# Designing a nanobody against a BspA family surface protein

The target is a BspA family leucine-rich repeat surface protein from Mycoplasma yeatsii.

Target sequence: MGDKFDTSQVTTIERMFRGAESFNQNINTQEKQKADGSKYTAWDVSKVRDVSAMFQNARAFNQDISKWNVTINDTELFKNFNSGANAEFKDQKLPEKIRNSLRTNS

Starting nanobody, numbered sequentially rather than by an antibody scheme: DVQLVESGGGVVQPGGSLRLSCVASGYTLSNSWLGWYRQAPGKEREKVAHIYFIGFTDYADSAKGRFTISRDESKNTVYLQMNSLRPEDTAAYYCRAHDYYPDRDYWGQGTLVTVSS

Predicted complex (target, then binder):
């Protein structure tokens, strides 16, 4: 089958897990190795332009995704990222950019 | 009207295979995450598999390595390929589509799978 899920060329994932009340899979960014020995980054989200509502109402999700390199500057494009999600899915589990925005109340 | 219609169920011996299909009408599956659920007699309905917008999949432990969820947008259809079937896989299997707007679920009526000698 080759490599695991590679998001390095993905630009849109907004709402992807919205309302997915049983989803709770480790999707944190990590380095992987392909069968030919070359490396890639699993769950590389650096080209994603919109993550709004991605985990809205995702009541089971409680994984650490703090290594996601979110490069989005417009806060509308991560609005409602985890609204209504698992109460433990917050703070240090969040991508740094989103966590910092919430802390500054911007 | 939105309808999800499952097919492909039946009676099969242990170790056998079945492919379930779920065809949508009145609704385009491309804007949903999609899934298969099952309910055995006397048990609660449980997730078997989900497939999300960009093709990422999520399986229950009981299905990993044996079942494969896929979709064909041109036929407005989601599939569940079930291999290495066991008696404990006997259940009614239901298709689920979760619409992002207005955040609504659609369910099929179910297709029966019986795994027995």
């Amino acid at each position: 089958m080759g490599d695991k899920f590679d998001t390095s060329q993905v630009t849109t994932i907004e709402r992807m897990f919205r309302g997915a009340e049983s989803f709770n899979q480790n999707i944190n960014t990590q380095e992987k190795q392909k069968a030919d020995g070359s490396k890639y980054t699993a769950w590389d989200v650096s080209k994603v332009r919109d993550v709004s509502a991605m985990f809205q109402n995702a009541r089971a999700f409680n994984q650490d995704i703090s290594k996601w390199n979110v490069t989005i500057n417009d806060t509308e494009l991560f609005k409602n990222f985890n609204s209504g999600a698992n109460a433990e899915f917050k703070d240090q589990k969040l991508p740094e950019k989103i966590r910092n925005s919430l802390r500054t109340n911007s | 009207d939105v309808q999800l219609v499952e097919s492909g169920g039946g009676v099969v011996q242990p170790g056998g295979s079945l492919r379930l299909s779920c065809v949508a009408s009145g609704y385009t599956l491309s804007n949903s995450w999609l899934g298969w659920y099952r309910q055995a007699p006397g048990k609660e309905r449980e997730k078997v598999a989900h497939i999300y917008f960009i093709g990422f999949t999520d399986y229950a432990d009981s299905a990993k390595g044996r079942f494969t969820i896929s979709r064909d947008e041109s036929k407005n259809t989601v599939y569940l390929q079930m291999n290495s079937l066991r008696p404990e896989d006997t259940a009614a299997y239901y298709c689920r589509a979760h619409d992002y707007y207005p955040d609504r679920d659609y369910w099929g009526q179910g297709t029966l799978v019986t795994v027995s000698s």

Every structure and every verdict on binding here comes from computation, not experiment.

## Trial 1: Position 52

The first change is Y to N at position 52, in the binder's CDR2. The starting design is the incumbent, and it has no reliable placement on the target, so Y52 has no known partners. The variant ranks lower. It cannot be placed either, which leaves no contacts to explain the drop.

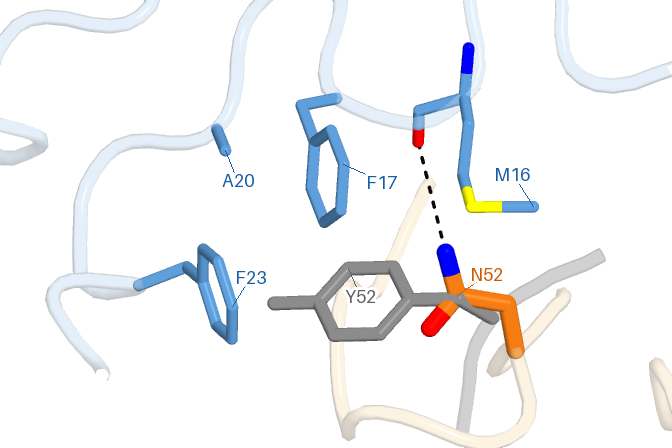
Y to N at position 52 with target M16, F17, A20 and F23; close-ups show the old side chain in gray, the new in orange and target residues in blue. Dashes in these pictures mark polar contacts in a single prediction; the text follows the consensus of the predictions, so the two can differ.

## Trial 2: Position 101

In CDR3, the change is Y to M at position 101, whose contacts are likewise unknown. Predicted affinity is about the same, and the incumbent stays. M101 finds no consistent partner on the target.

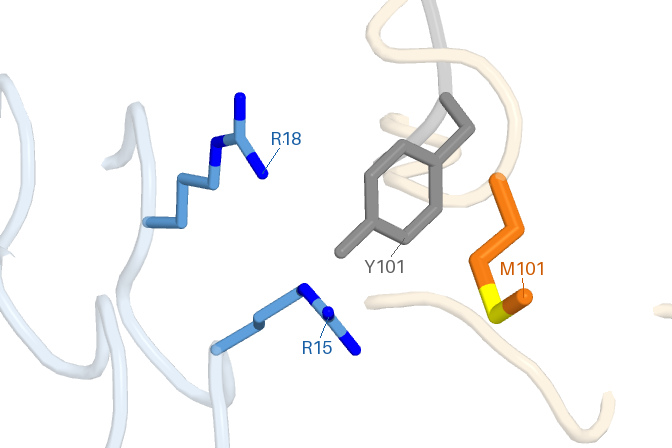
Y to M at position 101, with target R15 and R18.

## Trial 3: Position 52

This trial makes Y to S at position 52, again with no defined contacts to start from. The change is computed to be unfavorable, and the binder's placement remains uncertain. Two small polar replacements now rank below tyrosine, suggesting that its ring matters.

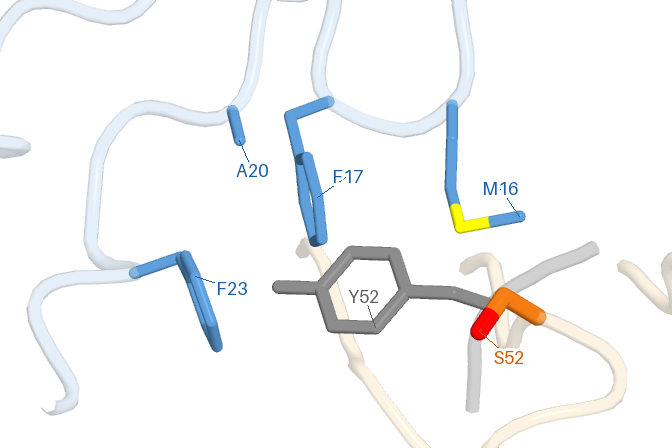
Y to S at position 52, with target M16, F17, A20 and F23.

## Trial 4: Position 96

R to W at position 96 exchanges a positive charge in CDR3 for a large aromatic ring. What R96 touches is not established. Predicted affinity is lower. Neither design settles on the target, so the structures offer no reason.

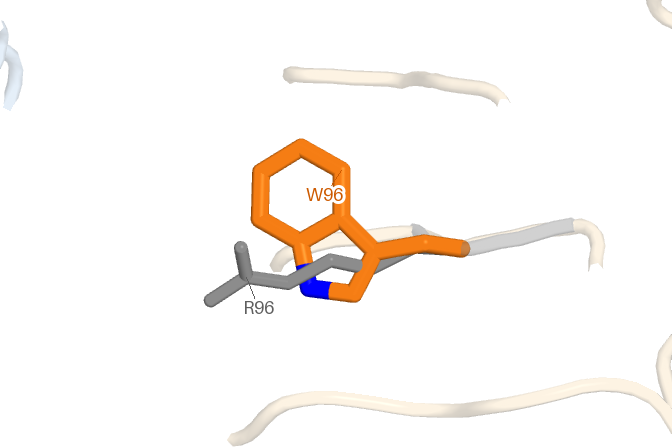
R to W at position 96, with no target residue near enough to draw.

## Trial 5: Position 100

Next is Y to T at position 100, another CDR3 residue without assigned contacts. The variant ranks far higher and becomes the incumbent.

The binder now has a defined pose. Its T100 lies against target R15 and R18, hydrogen bonds to R15, and makes a backbone hydrogen bond to R18. A compact threonine probably lets the loop approach these arginines more closely than a bulky tyrosine does.

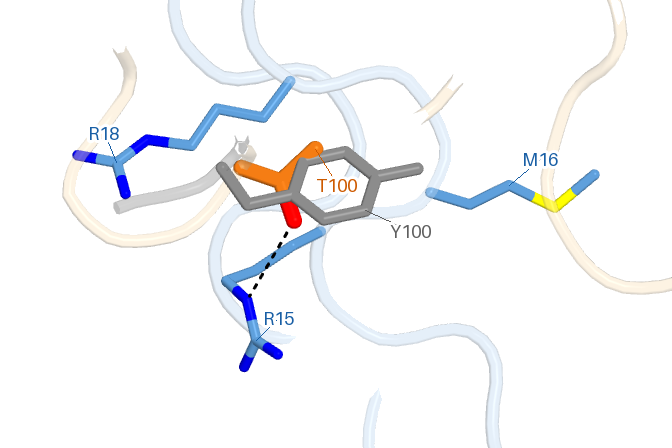
Y to T at position 100, with target R15, M16 and R18.

## Trial 6: Position 52

Y to F at position 52 removes only a hydroxyl group. In the incumbent, Y52 rests against a hydrophobic patch of target M16, F17, A20 and F23. The variant ranks lower.

F52 keeps all of these partners except M16. Binder K47 gains contact with target S22, but I54 loses target V10, F56 loses M16, and T100 loses its hydrogen bond to R15. The cost may come from this wider shift, since the hydroxyl has no evident hydrogen bond to give up.

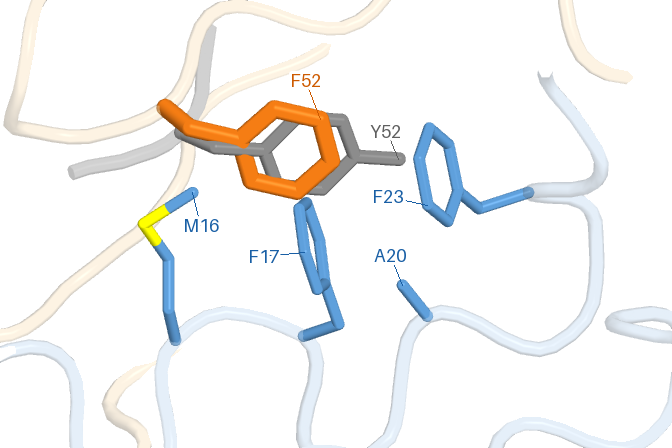
Y to F at position 52, with target M16, F17, A20 and F23.

## Trial 7: Position 103

The change is D to F at position 103 in CDR3. Binder D103 lies against target R18, forms a salt bridge with it, and hydrogen bonds to target N57. Predicted affinity is far lower, and the pose becomes uncertain. A large nonpolar ring may be hard to fit in this polar spot, though this trial cannot separate added bulk from lost charge.

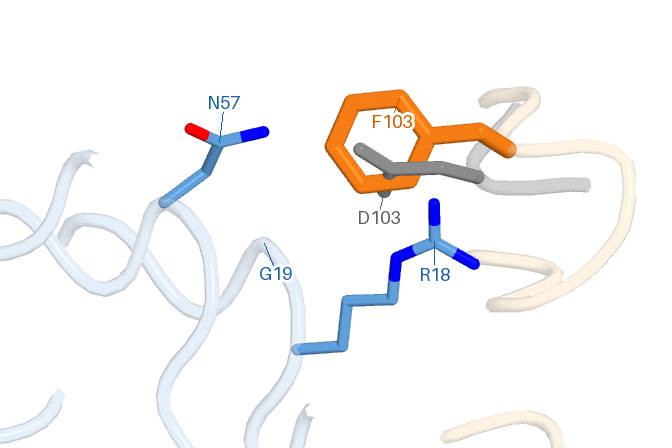
D to F at position 103, with target R18, G19 and N57.

## Trial 8: Position 56

In CDR2, the change is F to N at position 56. Binder F56 touches target G2, F5, M16, F17, F23, Q25, I27 and W43. This is computed to be strongly unfavorable, and the binder no longer docks reliably. The pocket is largely hydrophobic, so a small polar amide probably fills it poorly and pays a price for leaving water.

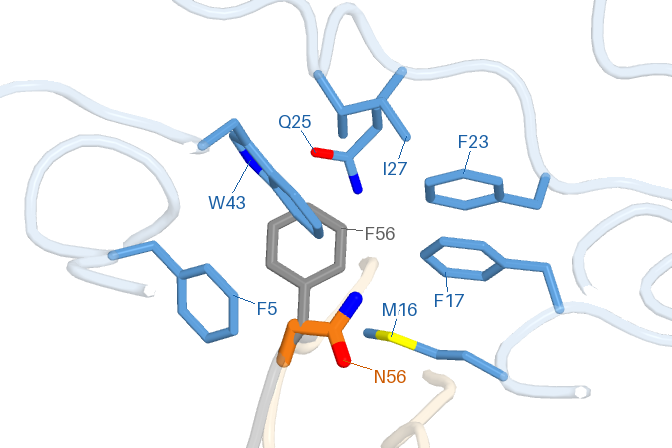
F to N at position 56, with target F5, M16, F17, F23, Q25, I27 and W43.

## Trial 9: Position 53

F to R at position 53 alters a CDR2 residue whose only partner is target M16. Predicted affinity is higher, and R53 joins T100 in the new incumbent.

R53 hydrogen bonds to the backbone of target T12 and E14 and to the T12 side chain. Arginine's reach and multiple donors seem well suited to this loop, where phenylalanine can offer no such bonds. They apparently outweigh the losses elsewhere: I54 leaves target F5, F56 leaves M16, and T100 no longer hydrogen bonds to R15.

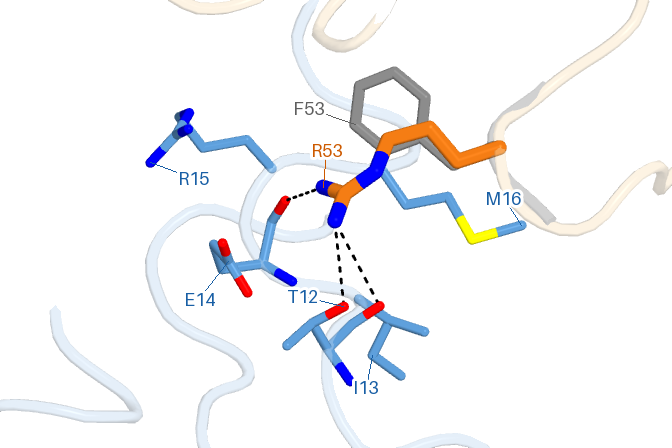
F to R at position 53, with target T12, I13, E14, R15 and M16.

## Trial 10: Position 56

Now consider F to K at position 56, where the incumbent's ring contacts target F5, F17, F23, Q25, I27 and W43. The variant ranks far lower and has no dependable pose. Lysine has a long hydrocarbon stem, but burying its charged tip among these mostly nonpolar residues is likely to be costly.

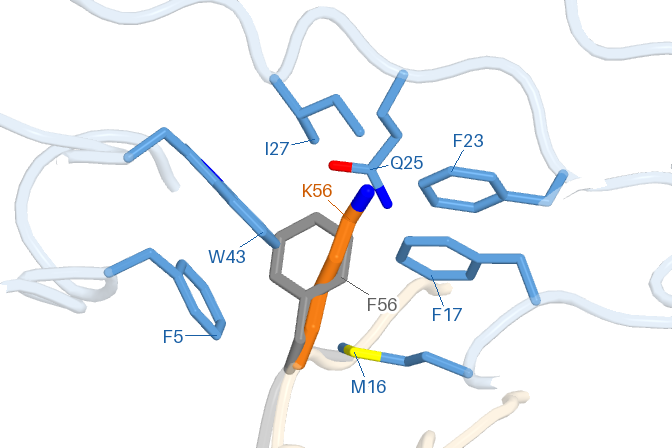
F to K at position 56, with target F5, M16, F17, F23, Q25, I27 and W43.

## Trial 11: Position 56

F to L at position 56 starts from the same ring and the same contacts. The change is computed to be favorable, so the incumbent now carries T100, R53 and L56.

L56 keeps the target's aromatic F5, F17, F23 and W43 while releasing Q25 and I27. Binder I54 now reaches F5 and W43, and R53 reaches M16, although Y52 loses M16. Leucine preserves the hydrophobic character that asparagine and lysine lack, and its smaller size may let its neighbors settle in.

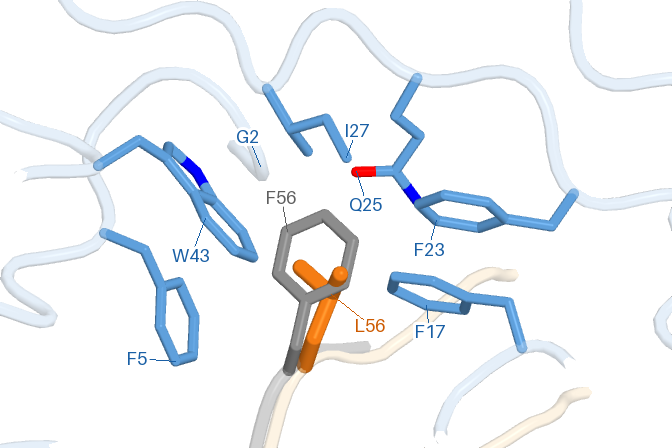
F to L at position 56, with target F5, F17, F23 and W43 among the surrounding residues.

## Trial 12: Position 52

Y to F at position 52 is tried on this newer background, where Y52 touches target F17, A20 and F23. Predicted affinity is essentially unchanged, and tyrosine stays.

F52 makes the same contacts. Unlike in trial 6, there is no M16 contact for it to lose, which may explain the difference. The effect of a change can depend on its neighbors.

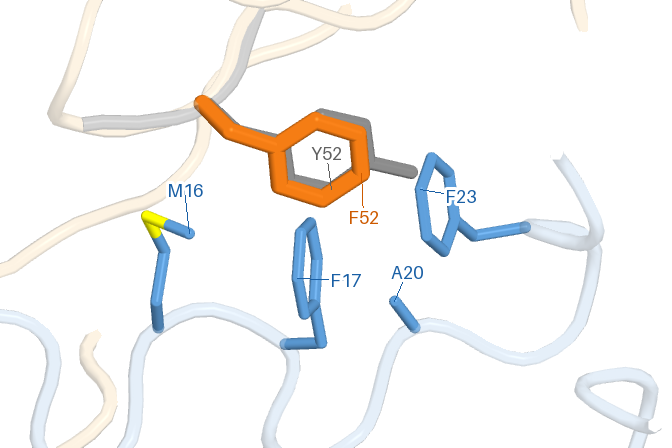
Y to F at position 52, with target M16, F17, A20 and F23.

## Trial 13: Position 100

The change is T to D at position 100. Binder T100 lies against target R15 and R18, with a backbone hydrogen bond to R18. The variant ranks lower.

D100 keeps that bond and adds a salt bridge to R15, while binder D58 picks up target F23. However, D100 no longer packs against R18. The new ion pair may not repay the lost packing and the cost of stripping water from a carboxylate.

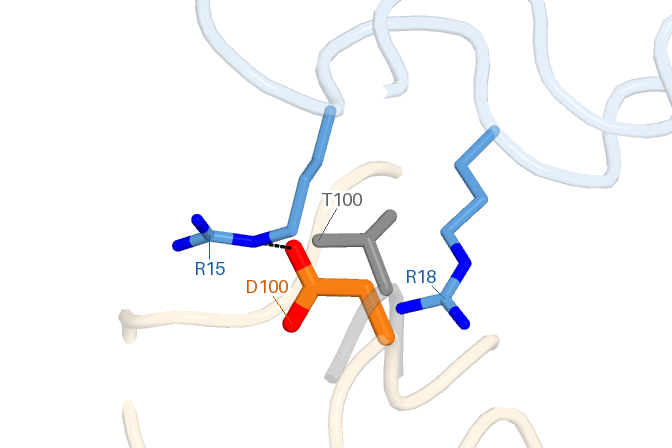
T to D at position 100, with target R15 and R18.

## Trial 14: Position 98

H to G at position 98 removes a CDR3 side chain that rests on target G19. Predicted affinity is far lower.

G98 makes no lasting contact. Binder D99 gains a salt bridge to target R18, but T100 loses its packing on R15 and its backbone bond to R18, and Y101 also leaves R15. Histidine probably supports the loop's shape, which a flexible glycine would loosen.

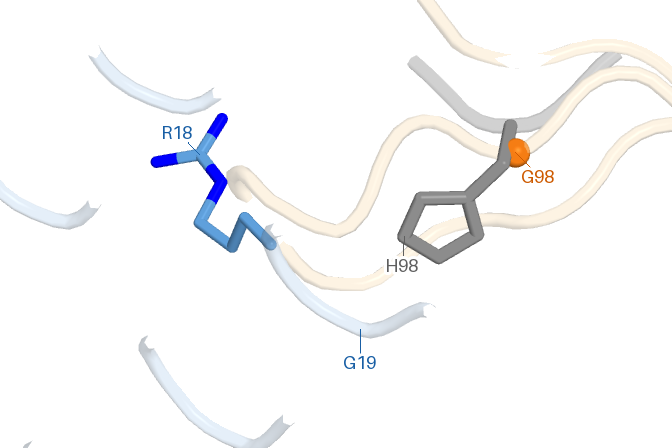
H to G at position 98, with target R18 and G19.

## Trial 15: Position 98

H to R at position 98 puts a long, charged side chain in place of the ring on target G19. The change is computed to be unfavorable, though less so than glycine.

R98 only grazes target R18 and G19. The variant ranks lower even though binder R53 is no longer close to the like charge of target R15. A compact ring seems to cover G19 better than a mobile arginine does.

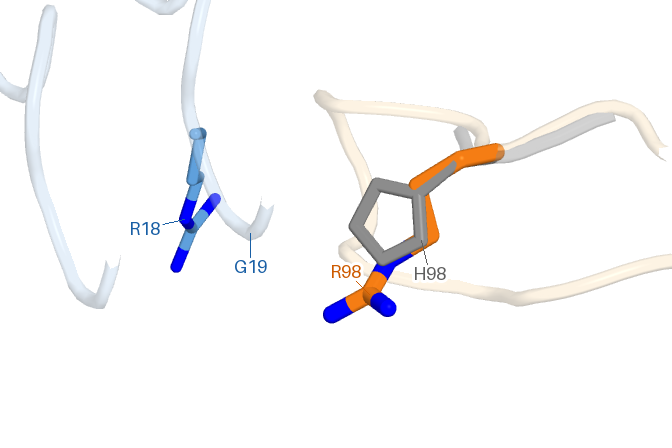
H to R at position 98, with target R18 and G19.

## Trial 16: Position 52

With Y to D at position 52, a carboxylate replaces the ring lying on target F17, A20 and F23. The variant ranks far lower and loses its defined placement. A short, charged side chain probably cannot cover this hydrophobic patch, in keeping with the results for asparagine and serine.

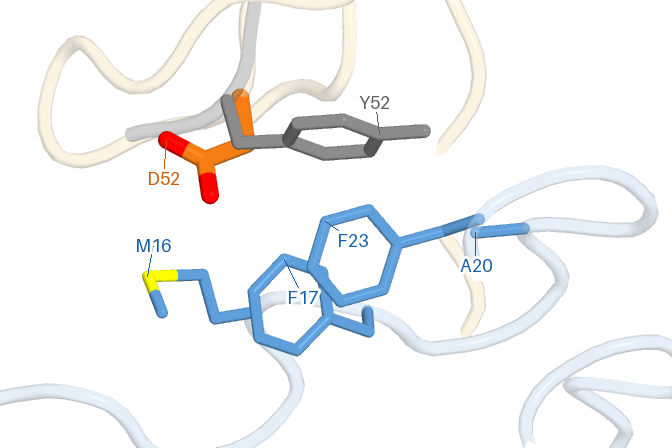
Y to D at position 52, with target M16, F17, A20 and F23.

## Trial 17: Position 57

The change is T to K at position 57 in CDR2, where the binder's backbone hydrogen bonds to target Q25. The effect is computed to be about neutral, and threonine is retained. K57 makes the same bond, and a contact through the backbone plausibly depends little on the side chain.

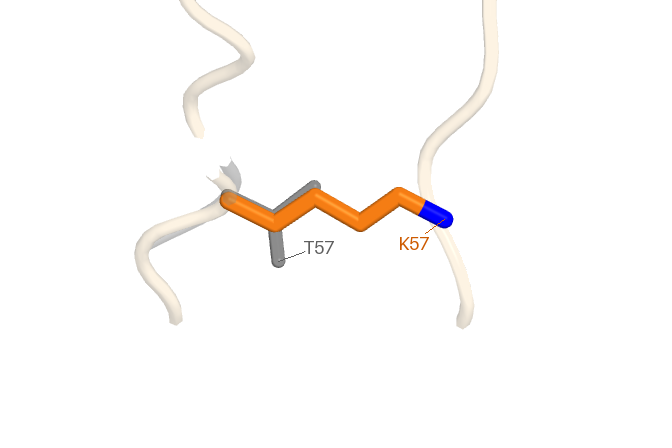
T to K at position 57, with no target residue near enough to draw.

## Trial 18: Position 103

D to A at position 103 trims a residue that lies against target R18 and forms a salt bridge with it. The variant ranks about level with the incumbent, which stays.

A103 scarcely reaches R18, so the salt bridge appears dispensable in this background. The large drop in trial 7 therefore more likely reflects phenylalanine's bulk than the missing charge.

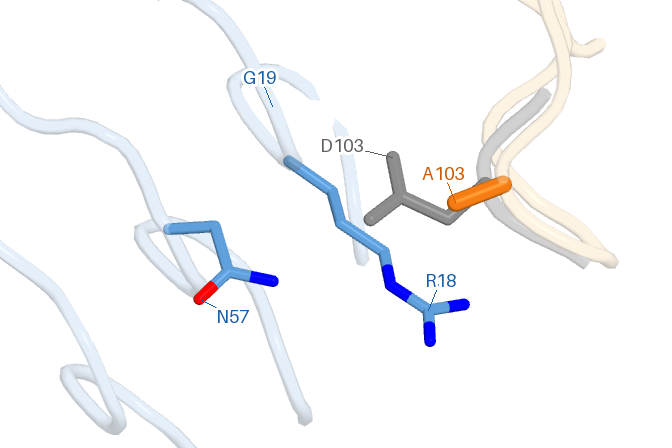
D to A at position 103, with target R18, G19 and N57.

## What this target wants from a binder

The best design comes from trial 11 and carries Y to T at position 100, F to R at position 53 and F to L at position 56. Its predicted affinity is far higher than the start's, and its interface is modelled with confidence.

Final sequence: DVQLVESGGGVVQPGGSLRLSCVASGYTLSNSWLGWYRQAPGKEREKVAHIYRIGLTDYADSAKGRFTISRDESKNTVYLQMNSLRPEDTAAYYCRAHDTYPDRDYWGQGTLVTVSS

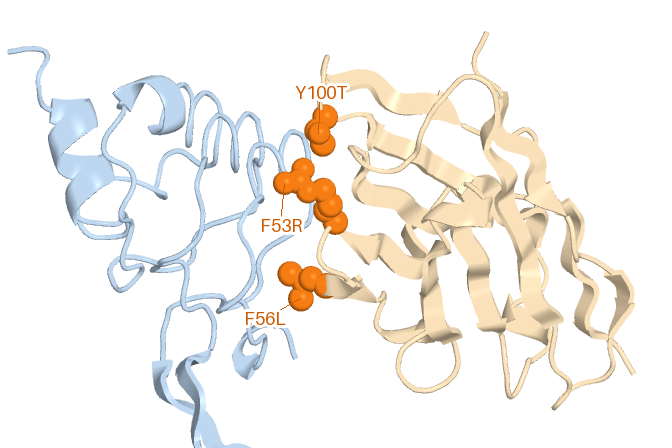
The final complex, with the target in pale blue, the binder in pale orange and the side chains that differ from the start as orange spheres.

In CDR2, the predictions favor hydrophobic side chains against the target's F5, F17, F23 and W43. Position 56 does best with leucine, alongside I54, and position 52 prefers an aromatic ring. Position 53 favors arginine, which in the final model bonds to the backbone of target T12 and E14 and forms a salt bridge with E14, despite the nearby R15.

In CDR3, they favor a compact, neutral threonine at 100 against target R15 and R18, and histidine at 98 over G19. Binder W33, K47, D58 and R96 add polar contacts with target R18, S22, Q25 and E21 respectively, though no trial isolates the value of those bonds. Position 57 tolerates lysine, and 103 tolerates alanine.

The predictions disfavor small polar or charged residues at 52 and 56, glycine or arginine at 98, tyrosine or aspartate at 100, and a bulky ring at 103. On this surface, they tend to reward close fit more than an extra salt bridge.